A lysine supplies the only charged side chain in a largely hydrophobic patch of helices, strands and loops. The patch belongs to our target, a late embryogenesis abundant protein LEA-2 subgroup domain-containing protein from Cytophagales, whose sequence here may be just one domain.

Target: MNKYSLRLHVRISFLFIGIIFSSCNEPVPPEYTGIENIVVEEINSESARLTGDVILMSEEKISWNIRDVDIDVFQDNRTVGNLKITDKSKIEFGENTVPVILNINLKEVGKLNSLLSLLVSKSITVSLKGNIKVGKFVYNKVLPVDEIIEFQLEK

Starting minibinder, 69 residues: SEEIKRLKAGRKAALAEVERQHKNGEPPKLKLRIKYNGKTYEYTLSSDDPEDMEFQVSFLYQFAMLKAQ

Computed backbone of the complex, before any changes:
């Protein structure tokens, strides 16, 4: 084989490998479209435990899993709650429902004027910081979350 | 709405019972049954602090009224 023929063959092989790896590593993130069926499951002087169903819209035809969610909720630099999933959730093309648990620290929320917000329907601004673990088969990836949202109890 | 009026009346009664228990030195304990959207939710509340009891009652009823709308 001559030098020119060998170089062309190697270039084609590298392009094919690069295409395969790019396809495997960067799925399109699902879109959050809402939360449904929110219920206060338990309450005591320290905390409230809420459950709900997060609705996600995925344009990705390849299925994957949300394997863990651990997101802290902050208000005024104080941790007021934590968000987790109840179980691993398979995400498929189209609409997906992800059961979640929100634990609220009522002592911190009460100290931060939560009672006033409930009584006068004021909105509150919270910061979400934590991680989402996603994966397929044996492959895992941790996605950081660092978001600021405005939450209002009254619609 | 009749459901919202019933929830407001329930909240008022629960808060009055918390105040009565506090004034009478009774152990702070309250069992609530809150109905909205065709389902009944039961909560057993206890706290050494009457302000915590009032907060828990207010939280549960405000949540119920928001869901009932």
């Amino acid at each position: 084989m001559n030098k020119y023929s060998l170089r062309l063959h190697v270039r084609i092989s590298f392009l094919f490998i690069g295409i395969i790896f790019s396809s495997c590593n960067e799925p399109v993130p699902p879109e959050y479209t809402g939360i449904e069926n929110i219920v206060v499951e338990e309450i005591n002087s320290e905390s409230a435990r809420l459950t709900g169903d997060v609705i996600l819209m995925s344009e990705e035809k390849i299925s994957w899993n949300i394997r863990d969610v651990d997101i802290d909720v902050f208000q005024d630099n104080r941790t007021v709650g934590n968000l987790k999933i109840t179980d691993k959730s398979k995400i498929e093309f189209g609409e997906n429902t992800v059961p979640v648990i929100l634990n609220i620290n009522l002592k911190e929320v009460g100290k931060l004027n939560s009672l006033l917000s409930l009584l006068v329907s004021k909105s509150i601004t919270v910061s979400l910081k934590g991680n989402i673990k996603v994966g397929k088969f044996v492959y895992n990836k941790v996605l950081p979350v660092d978001e600021i949202i405005e939450f209002q109890l009254e619609k | 709405s009749e459901e919202i009026k019933r929830l407001k009346a329930g909240r008022k009664a629960a808060l009055a019972e918390v105040e009565r228990q506090h004034k009478n030195g009774e152990p702070p304990k309250l069992k609530l049954r809150i109905k909205y959207n065709g389902k009944t939710y039961e909560y057993t509340l206890s706290s050494d602090d009457p302000e915590d009891m009032e907060f828990q009652v207010s939280f549960l009823y405000q949540f119920a009224m928001l869901k009932a709308q």

All structures and binding effects here are computed, not measured, and may be mistaken. Each variant makes one or more substitutions in the binder and is compared with the parent sequence, the best design so far. The first parent is the starting design, which the model cannot place on the target with confidence.

## Isoleucine at 60

The first substitution, p.Leu60Ile, moves a side-chain branch closer to the backbone in the binder's second helix. Leu60 has no reliable contacts to describe yet.

The variant underperforms in silico and is dropped. Its placement is also uncertain, so contacts offer no explanation, although isoleucine generally suits helices less well than leucine.

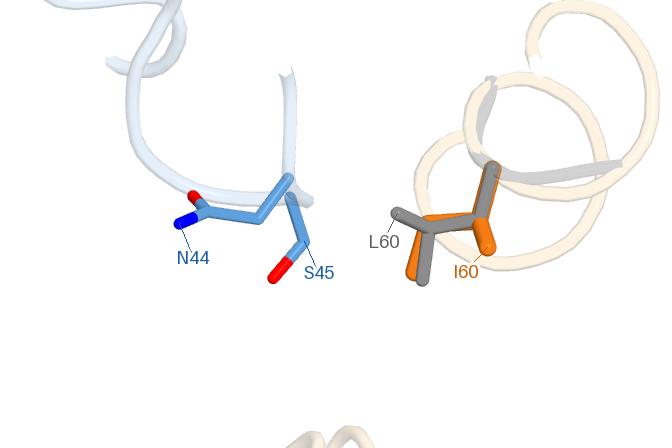
Here p.Leu60Ile appears near target Asn44 and Ser45, with the old binder laid onto the new pose, the old side chain gray, the new one orange and target residues blue. Here and below, any dashes link polar atoms that lie close in one sampled model; the text follows the consensus of the predictions, so the two can differ.

## Four changes along the second helix

This variant combines p.Phe55Ile, p.Phe59His, p.Phe63Tyr and p.Leu66Ala, making hydrophobic side chains smaller or more polar. None of the original residues has a known partner at this stage.

Computed binding goes down, and the parent stays. There is still no dependable pose, and no single substitution can be blamed.

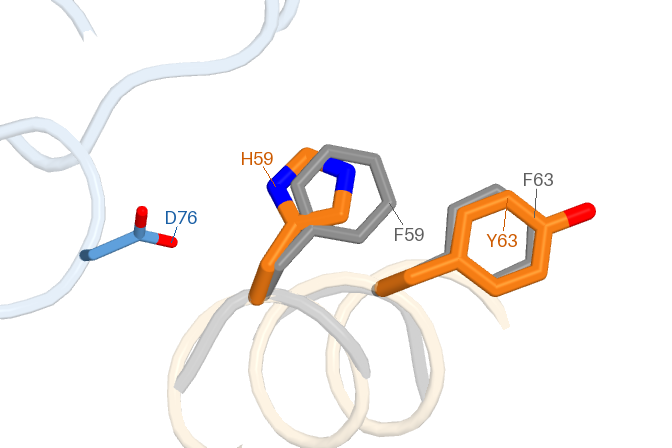
With the old binder overlaid on the new pose, p.Phe59His and p.Phe63Tyr are shown with target Asp76.

## Histidine at 63

On the same helix, p.Phe63His puts a smaller, polar ring in place of a phenylalanine whose contacts are unresolved.

By the model, this variant is less likely to bind, and it is set aside. Losing hydrophobic surface could be the reason, but its placement is too uncertain to tell.

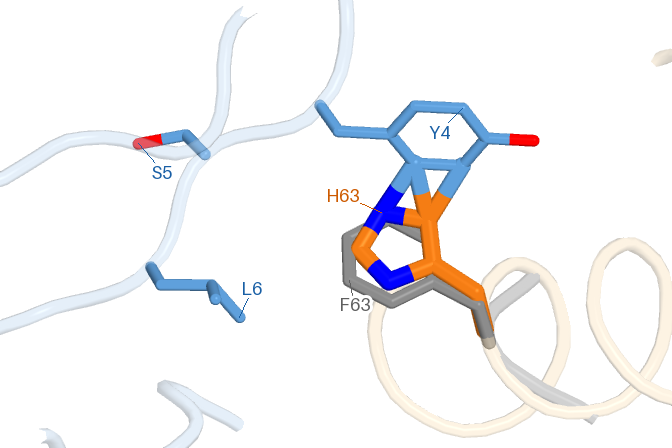
The old binder is laid onto the new pose to show p.Phe63His near target Tyr4, Ser5 and Leu6.

## Methionine at 56

Gln56 is another second-helix residue with no established contacts. The substitution p.Gln56Met exchanges its polar amide for a thioether of similar reach.

The result is a predicted gain, and the variant becomes the parent. A credible pose emerges, with Met56 against target Ile43, Asn44 and Ser45, where a strand runs into a loop. Flexible, nonpolar methionine probably settles against the isoleucine without the cost of burying an amide.

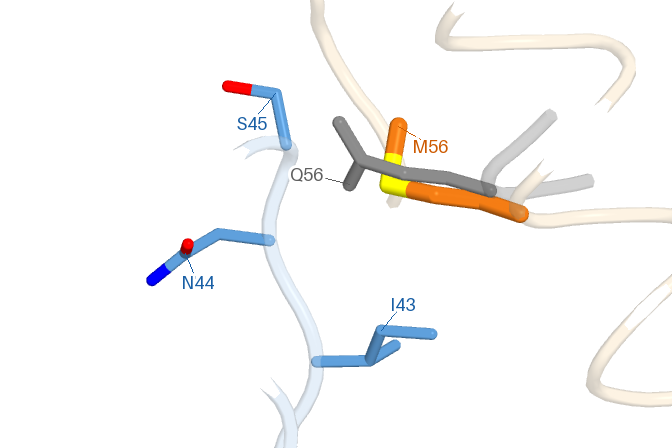
Target Ile43, Asn44 and Ser45 are drawn around p.Gln56Met.

## Phenylalanine at 43

Binder Tyr43, on the second strand, rests against target Val40 and hydrogen-bonds to its backbone. With p.Tyr43Phe, the ring stays and the hydroxyl goes.

Computed binding falls sharply, so Tyr43 is retained. The variant can no longer be placed reliably. Since only the hydroxyl differs, it likely supplies the hydrogen bond and helps fix the binder's position along the target strand.

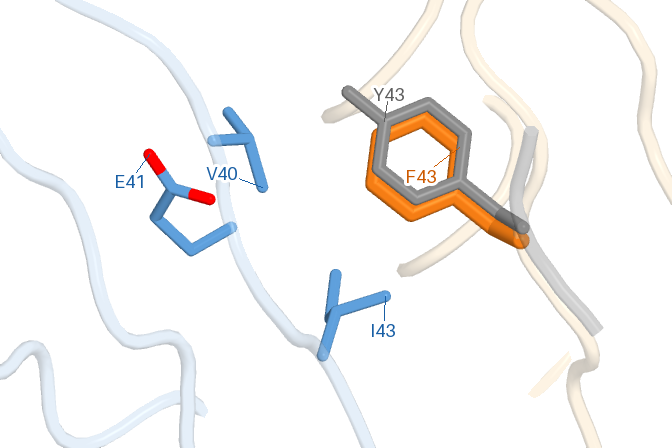
The close-up shows p.Tyr43Phe with target Val40, Glu41 and Ile43.

## Glycine at 62

In the second helix, Gln62 only brushes target Leu118 and Leu153. The substitution p.Gln62Gly removes its side chain altogether.

This is predicted to stabilize the complex and is carried forward. The pose shifts, leaving Gly62 in faint contact with target Phe151 and Gln152. Glycine usually costs helix stability, but removing a polar group beside the leucines may let the binder sit more comfortably.

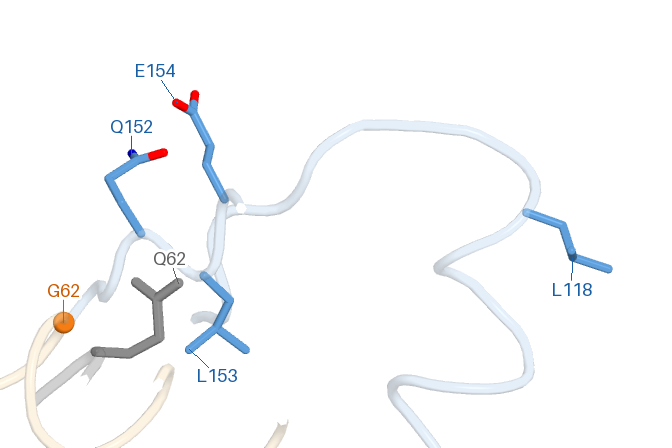
Target Leu118, Gln152, Leu153 and Glu154 accompany p.Gln62Gly.

## Alanine at 47

Binder Ser47 lies in the loop before the second helix and grazes target Ser45. The substitution p.Ser47Ala deletes its hydroxyl.

The variant underperforms in silico, and the parent stands. Ala47 makes the same light contact, so the interface does not explain the difference.

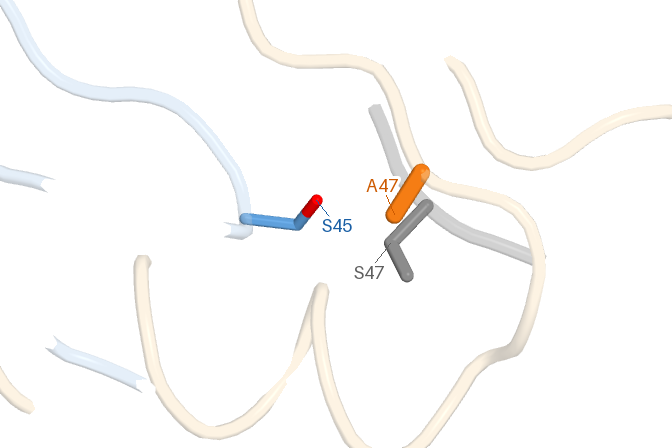
The loop substitution p.Ser47Ala is shown beside target Ser45.

## Phenylalanine at 56

Met56 lies against target Ile43, Asn44 and Ser45. Now p.Met56Phe replaces its flexible chain with an aromatic ring.

A large predicted loss follows, and methionine stays. The model no longer finds a convincing pose. Taken with the glutamine comparison, this suggests that the spot needs a side chain that is slender as well as nonpolar.

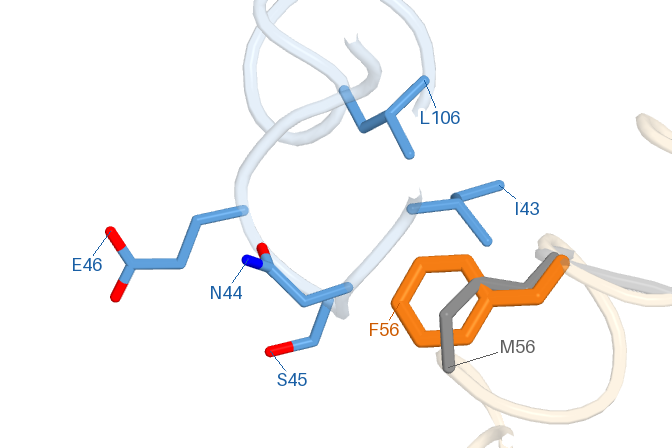
Overlaid on the earlier pose, p.Met56Phe appears with target Ile43, Asn44, Ser45, Glu46 and Leu106.

## Valine at 43

The substitution p.Tyr43Val puts a short, strand-friendly residue in place of the binder tyrosine that packs against and hydrogen-bonds to target Val40.

The model finds this variant far less likely to bind, and it is discarded. Its placement becomes uncertain. Like phenylalanine, valine lacks the hydroxyl, and it probably lacks the reach to maintain the packing too.

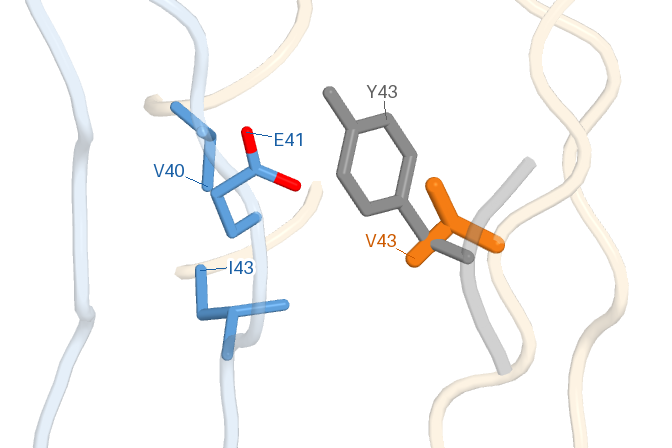
On the earlier pose, p.Tyr43Val is shown with target Val40, Glu41 and Ile43.

## Asparagine at 55

Phe55, in the binder's second helix, presses against target Leu106, Val109 and Gly110. The substitution p.Phe55Asn makes it smaller and polar.

Computed binding goes up, giving a new parent. Asn55 only skims target Gly110, but the pose shifts: binder Tyr36 gains packing with target Val39, and binder Phe59 with target Leu50 and Ile104. The bulky ring may have been propping the binder away from a closer fit elsewhere.

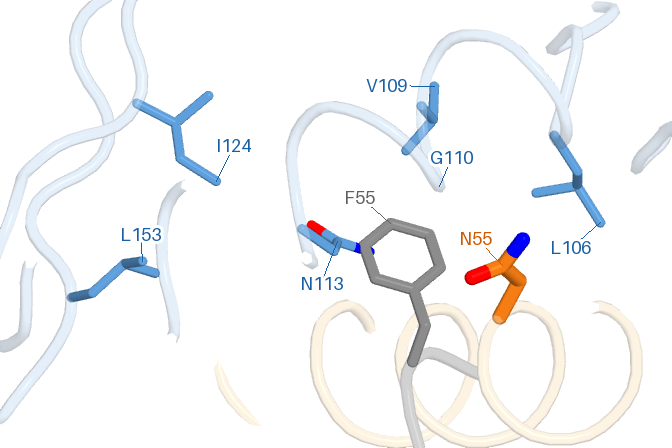
Around p.Phe55Asn are target Leu106, Val109, Gly110, Asn113, Ile124 and Leu153.

## The second helix and the tail

This variant brings together p.Phe59Tyr, p.Leu60Ile, p.Leu66Tyr and p.Gln69Met. Phe59 nestles among target Ala48, Leu50, Ile104 and Leu106, while Leu60 meets target Val40 and Ile43. Leu66 and the terminal Gln69 have no lasting contacts.

The set is predicted to destabilize the complex severely and is rejected. No reliable pose remains. A hydroxyl in Phe59's hydrophobic pocket is one suspect, and Ile60 was already unfavorable in the starting design, but their effects cannot be separated here.

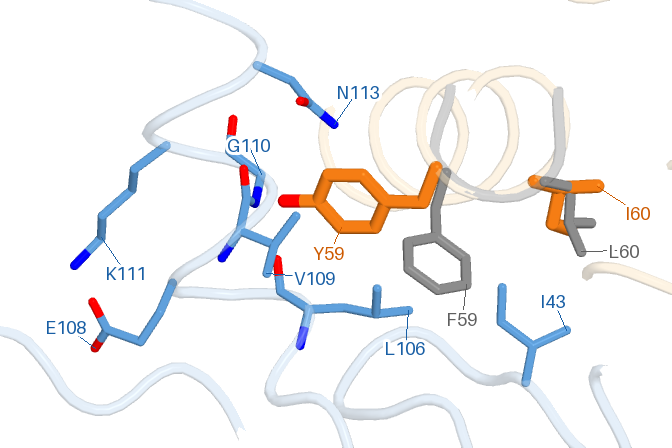
Laid onto the earlier pose, p.Phe59Tyr and p.Leu60Ile appear with target residues including Ile43, Leu106 and Val109.

## The first strand and the second helix

Here the substitutions are p.Tyr36Phe, p.Asp52Ser, p.Ser58Pro and p.Phe59Leu. Tyr36, on the first strand, packs against target Val39 and hydrogen-bonds to the Val40 backbone. In the helix, Asp52 touches target Ser45 and forms a salt bridge with Lys107, the site's lone charge. Ser58 has no steady partner, and Phe59 occupies its pocket.

Computed binding drops steeply, leaving the parent in place. The pose is unresolved. Losing a hydroxyl, losing a charge, kinking the helix with proline or underfilling the pocket could each contribute.

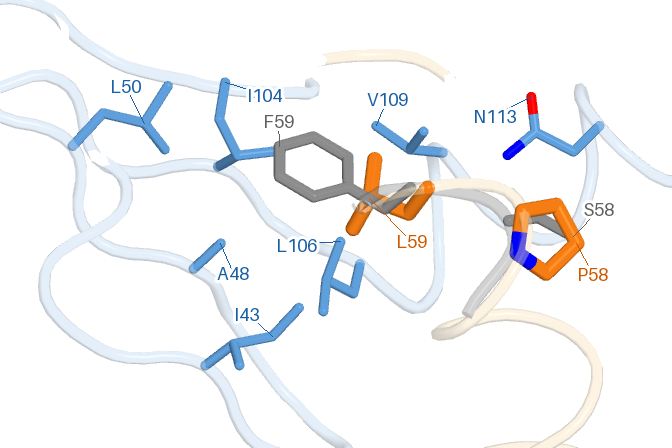
The earlier pose frames p.Phe59Leu and p.Ser58Pro with target residues including Ala48, Leu50, Ile104 and Leu106.

## Proline at 47

Back in the binder's loop, p.Ser47Pro replaces the serine that lightly touches target Ser45.

This brings a large predicted loss and is not kept. The model cannot settle on a pose. So faint a contact hardly accounts for that; proline's constrained backbone may instead distort the loop leading into the second helix.

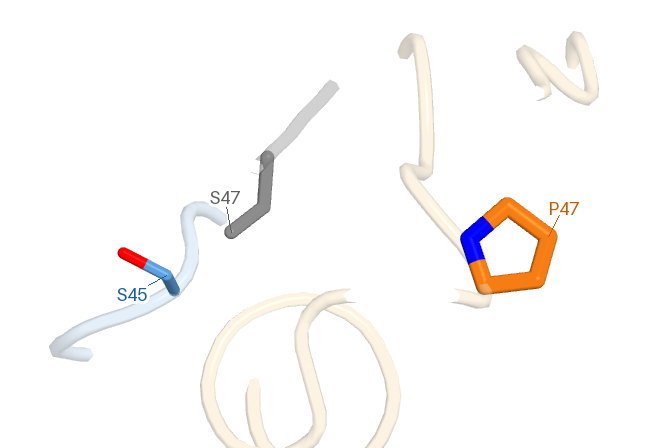
Target Ser45 is shown with p.Ser47Pro, overlaid on the earlier pose.

## Phenylalanine at 66

Leu66, near the end of the second helix, makes no consistent contact with the target. The substitution p.Leu66Phe enlarges it.

Computed binding is essentially unchanged, so leucine remains. Phe66 does reach target Ile149 and Phe151, and binder Lys8 now meets target Lys155. Extra contacts evidently need not add up to a predicted gain.

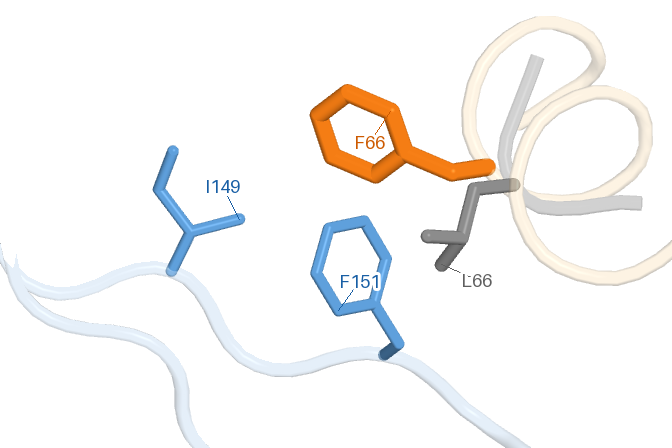
The view shows p.Leu66Phe alongside target Ile149 and Phe151.

## Four polar replacements

The next variant carries p.Tyr36Ser, p.Asp52Asn, p.Phe63Arg and p.Gln69Arg. Tyr36 engages target Val39 and Val40, Asp52 meets Ser45 and Lys107, and Phe63 covers target Ile38 and Val40. Gln69 has no regular partner.

It underperforms badly in silico and is abandoned. The binder has no trustworthy placement. Shortening the tyrosine, neutralizing the aspartate and putting a charge against hydrophobic residues are all plausible causes, none tested alone.

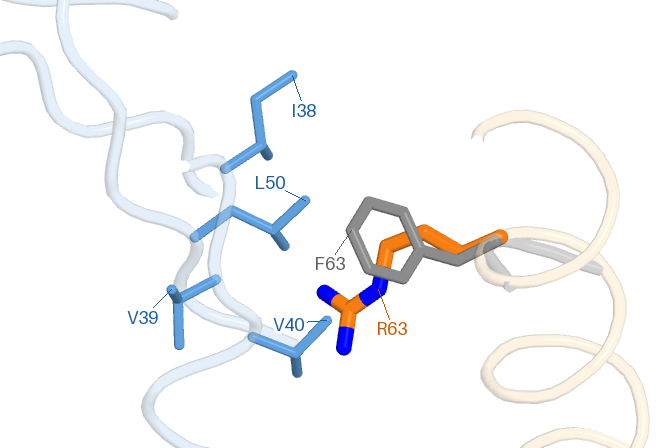
Superimposed on the earlier pose, p.Phe63Arg is drawn with target Ile38, Val39, Val40 and Leu50.

## Valine at 41

Binder Tyr41, on the second strand, leans on target Val39. The substitution p.Tyr41Val shortens it.

The variant is less likely to bind, by the model, and Tyr41 stays. Val41 makes no steady target contact, probably because it is too short. Nearby, binder Asn37 loses its hydrogen bond to the backbone of target Ile38, while binder Lys67 gains one to that same residue.

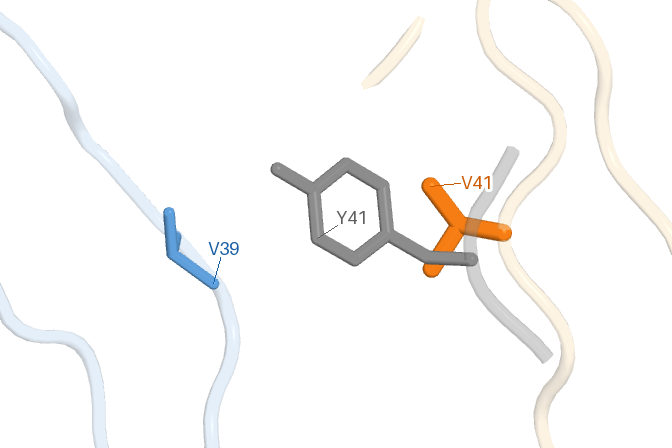
Target Val39 is drawn next to p.Tyr41Val.

## Both strands and the second helix

This variant combines p.Tyr36Met, p.Tyr43Ile, p.Asp52Tyr and p.Lys67Trp. Both tyrosines hydrogen-bond to the backbone of target Val40, Asp52 pairs with target Lys107, and Lys67 just grazes target Ile38.

The predicted loss is large, and the parent is retained. No dependable pose is found. The earlier replacements of Tyr43 suggest that losing it could be enough, though the other substitutions may add to the damage.

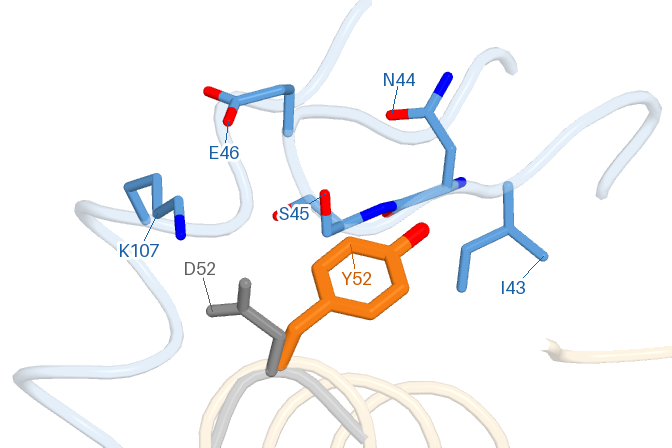
Placed on the earlier pose, p.Asp52Tyr appears with target Ile43, Asn44, Ser45, Glu46 and Lys107.

## Around the edge of the interface

The substitutions are p.Lys8Glu in the first helix, p.Ser47Ala in the loop, and p.Ser58Asn and p.Lys67Gln in the second helix. Lys8 and Ser58 lack steady contacts, while Ser47 brushes target Ser45 and Lys67 brushes target Ile38.

Together they outperform the parent in silico, and all four are carried forward. Glu8 and Ala47 have no stable partners, Asn58 grazes target Leu116, and Gln67 still skims Ile38. Elsewhere, binder Met65 gains packing with target Leu119, and binder Leu66 with target Leu118. That hydrophobic contact may explain the gain, but no one substitution can take credit; Ala47 alone was unfavorable in an earlier parent.

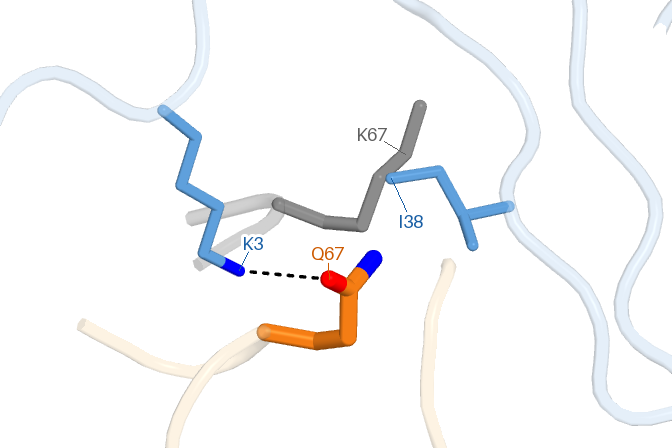
The close-up shows p.Lys67Gln with target Lys3 and Ile38.

## Aspartate at 24

Asn24, in the binder's first helix, has no sustained contact with the target. The substitution p.Asn24Asp adds a negative charge with little change in shape.

The prediction is about level, and the parent stays. Asp24 also finds no partner, which probably explains the indifference.

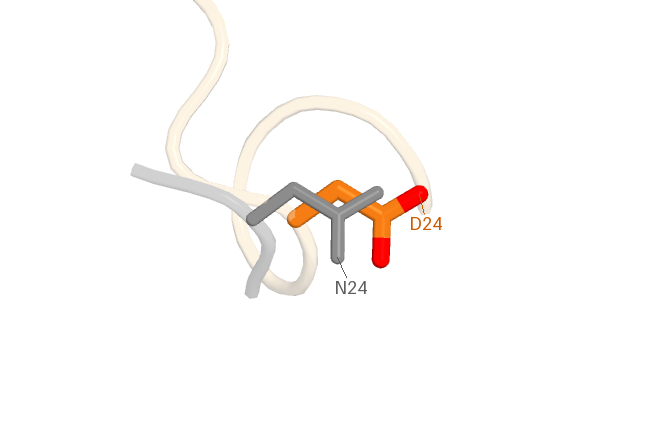
The substitution p.Asn24Asp is shown with no target residue close enough to draw.

## The final design

The best design carries p.Lys8Glu, p.Ser47Ala, p.Phe55Asn, p.Gln56Met, p.Ser58Asn, p.Gln62Gly and p.Lys67Gln. By the model, it is far more likely to bind than the starting design, and its interface is predicted with confidence.

Final minibinder: SEEIKRLEAGRKAALAEVERQHKNGEPPKLKLRIKYNGKTYEYTLSADDPEDMENMVNFLYGFAMLQAQ

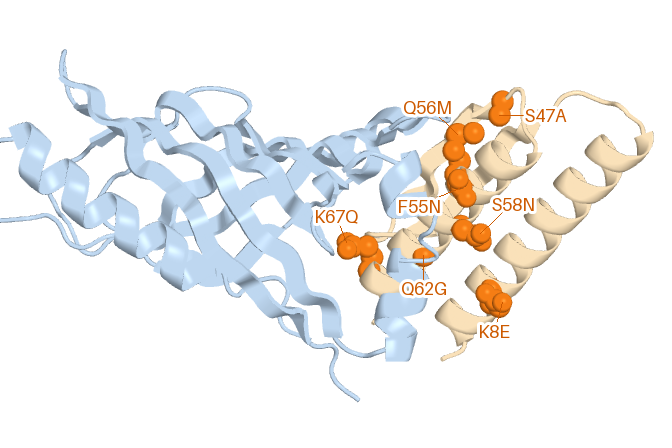
The whole final complex shows the target in pale blue and the binder in pale orange, with side chains that differ from the start as orange spheres.

The predictions favor a binder that hydrogen-bonds to the target's backbone at Ile38 and Val40 and covers the hydrophobic surface alongside. Binder Tyr36, Asn37 and Tyr43 supply those bonds, with the strongest evidence for keeping Tyr43 and its hydroxyl. At binder position 41, tyrosine's reach toward target Val39 is preferred over valine.

Along the second helix, the model favors slender, nonpolar Met56 against target Ile43. Binder Phe59 sits among target Ala48, Leu50, Ile104, Leu106 and Leu115; Leu60 and Phe63 flank target Val40; and Met65 and Leu66 meet the leucines around target Leu119. Binder Asp52 offers a negative charge to target Lys107, although neither it, Tyr36 nor Phe59 was changed in isolation.

The predictions also favor leaving room, with asparagine over phenylalanine at binder position 55 and glycine over glutamine at 62. They argue against phenylalanine at 56, proline at 47 and any of the tested replacements for Tyr43.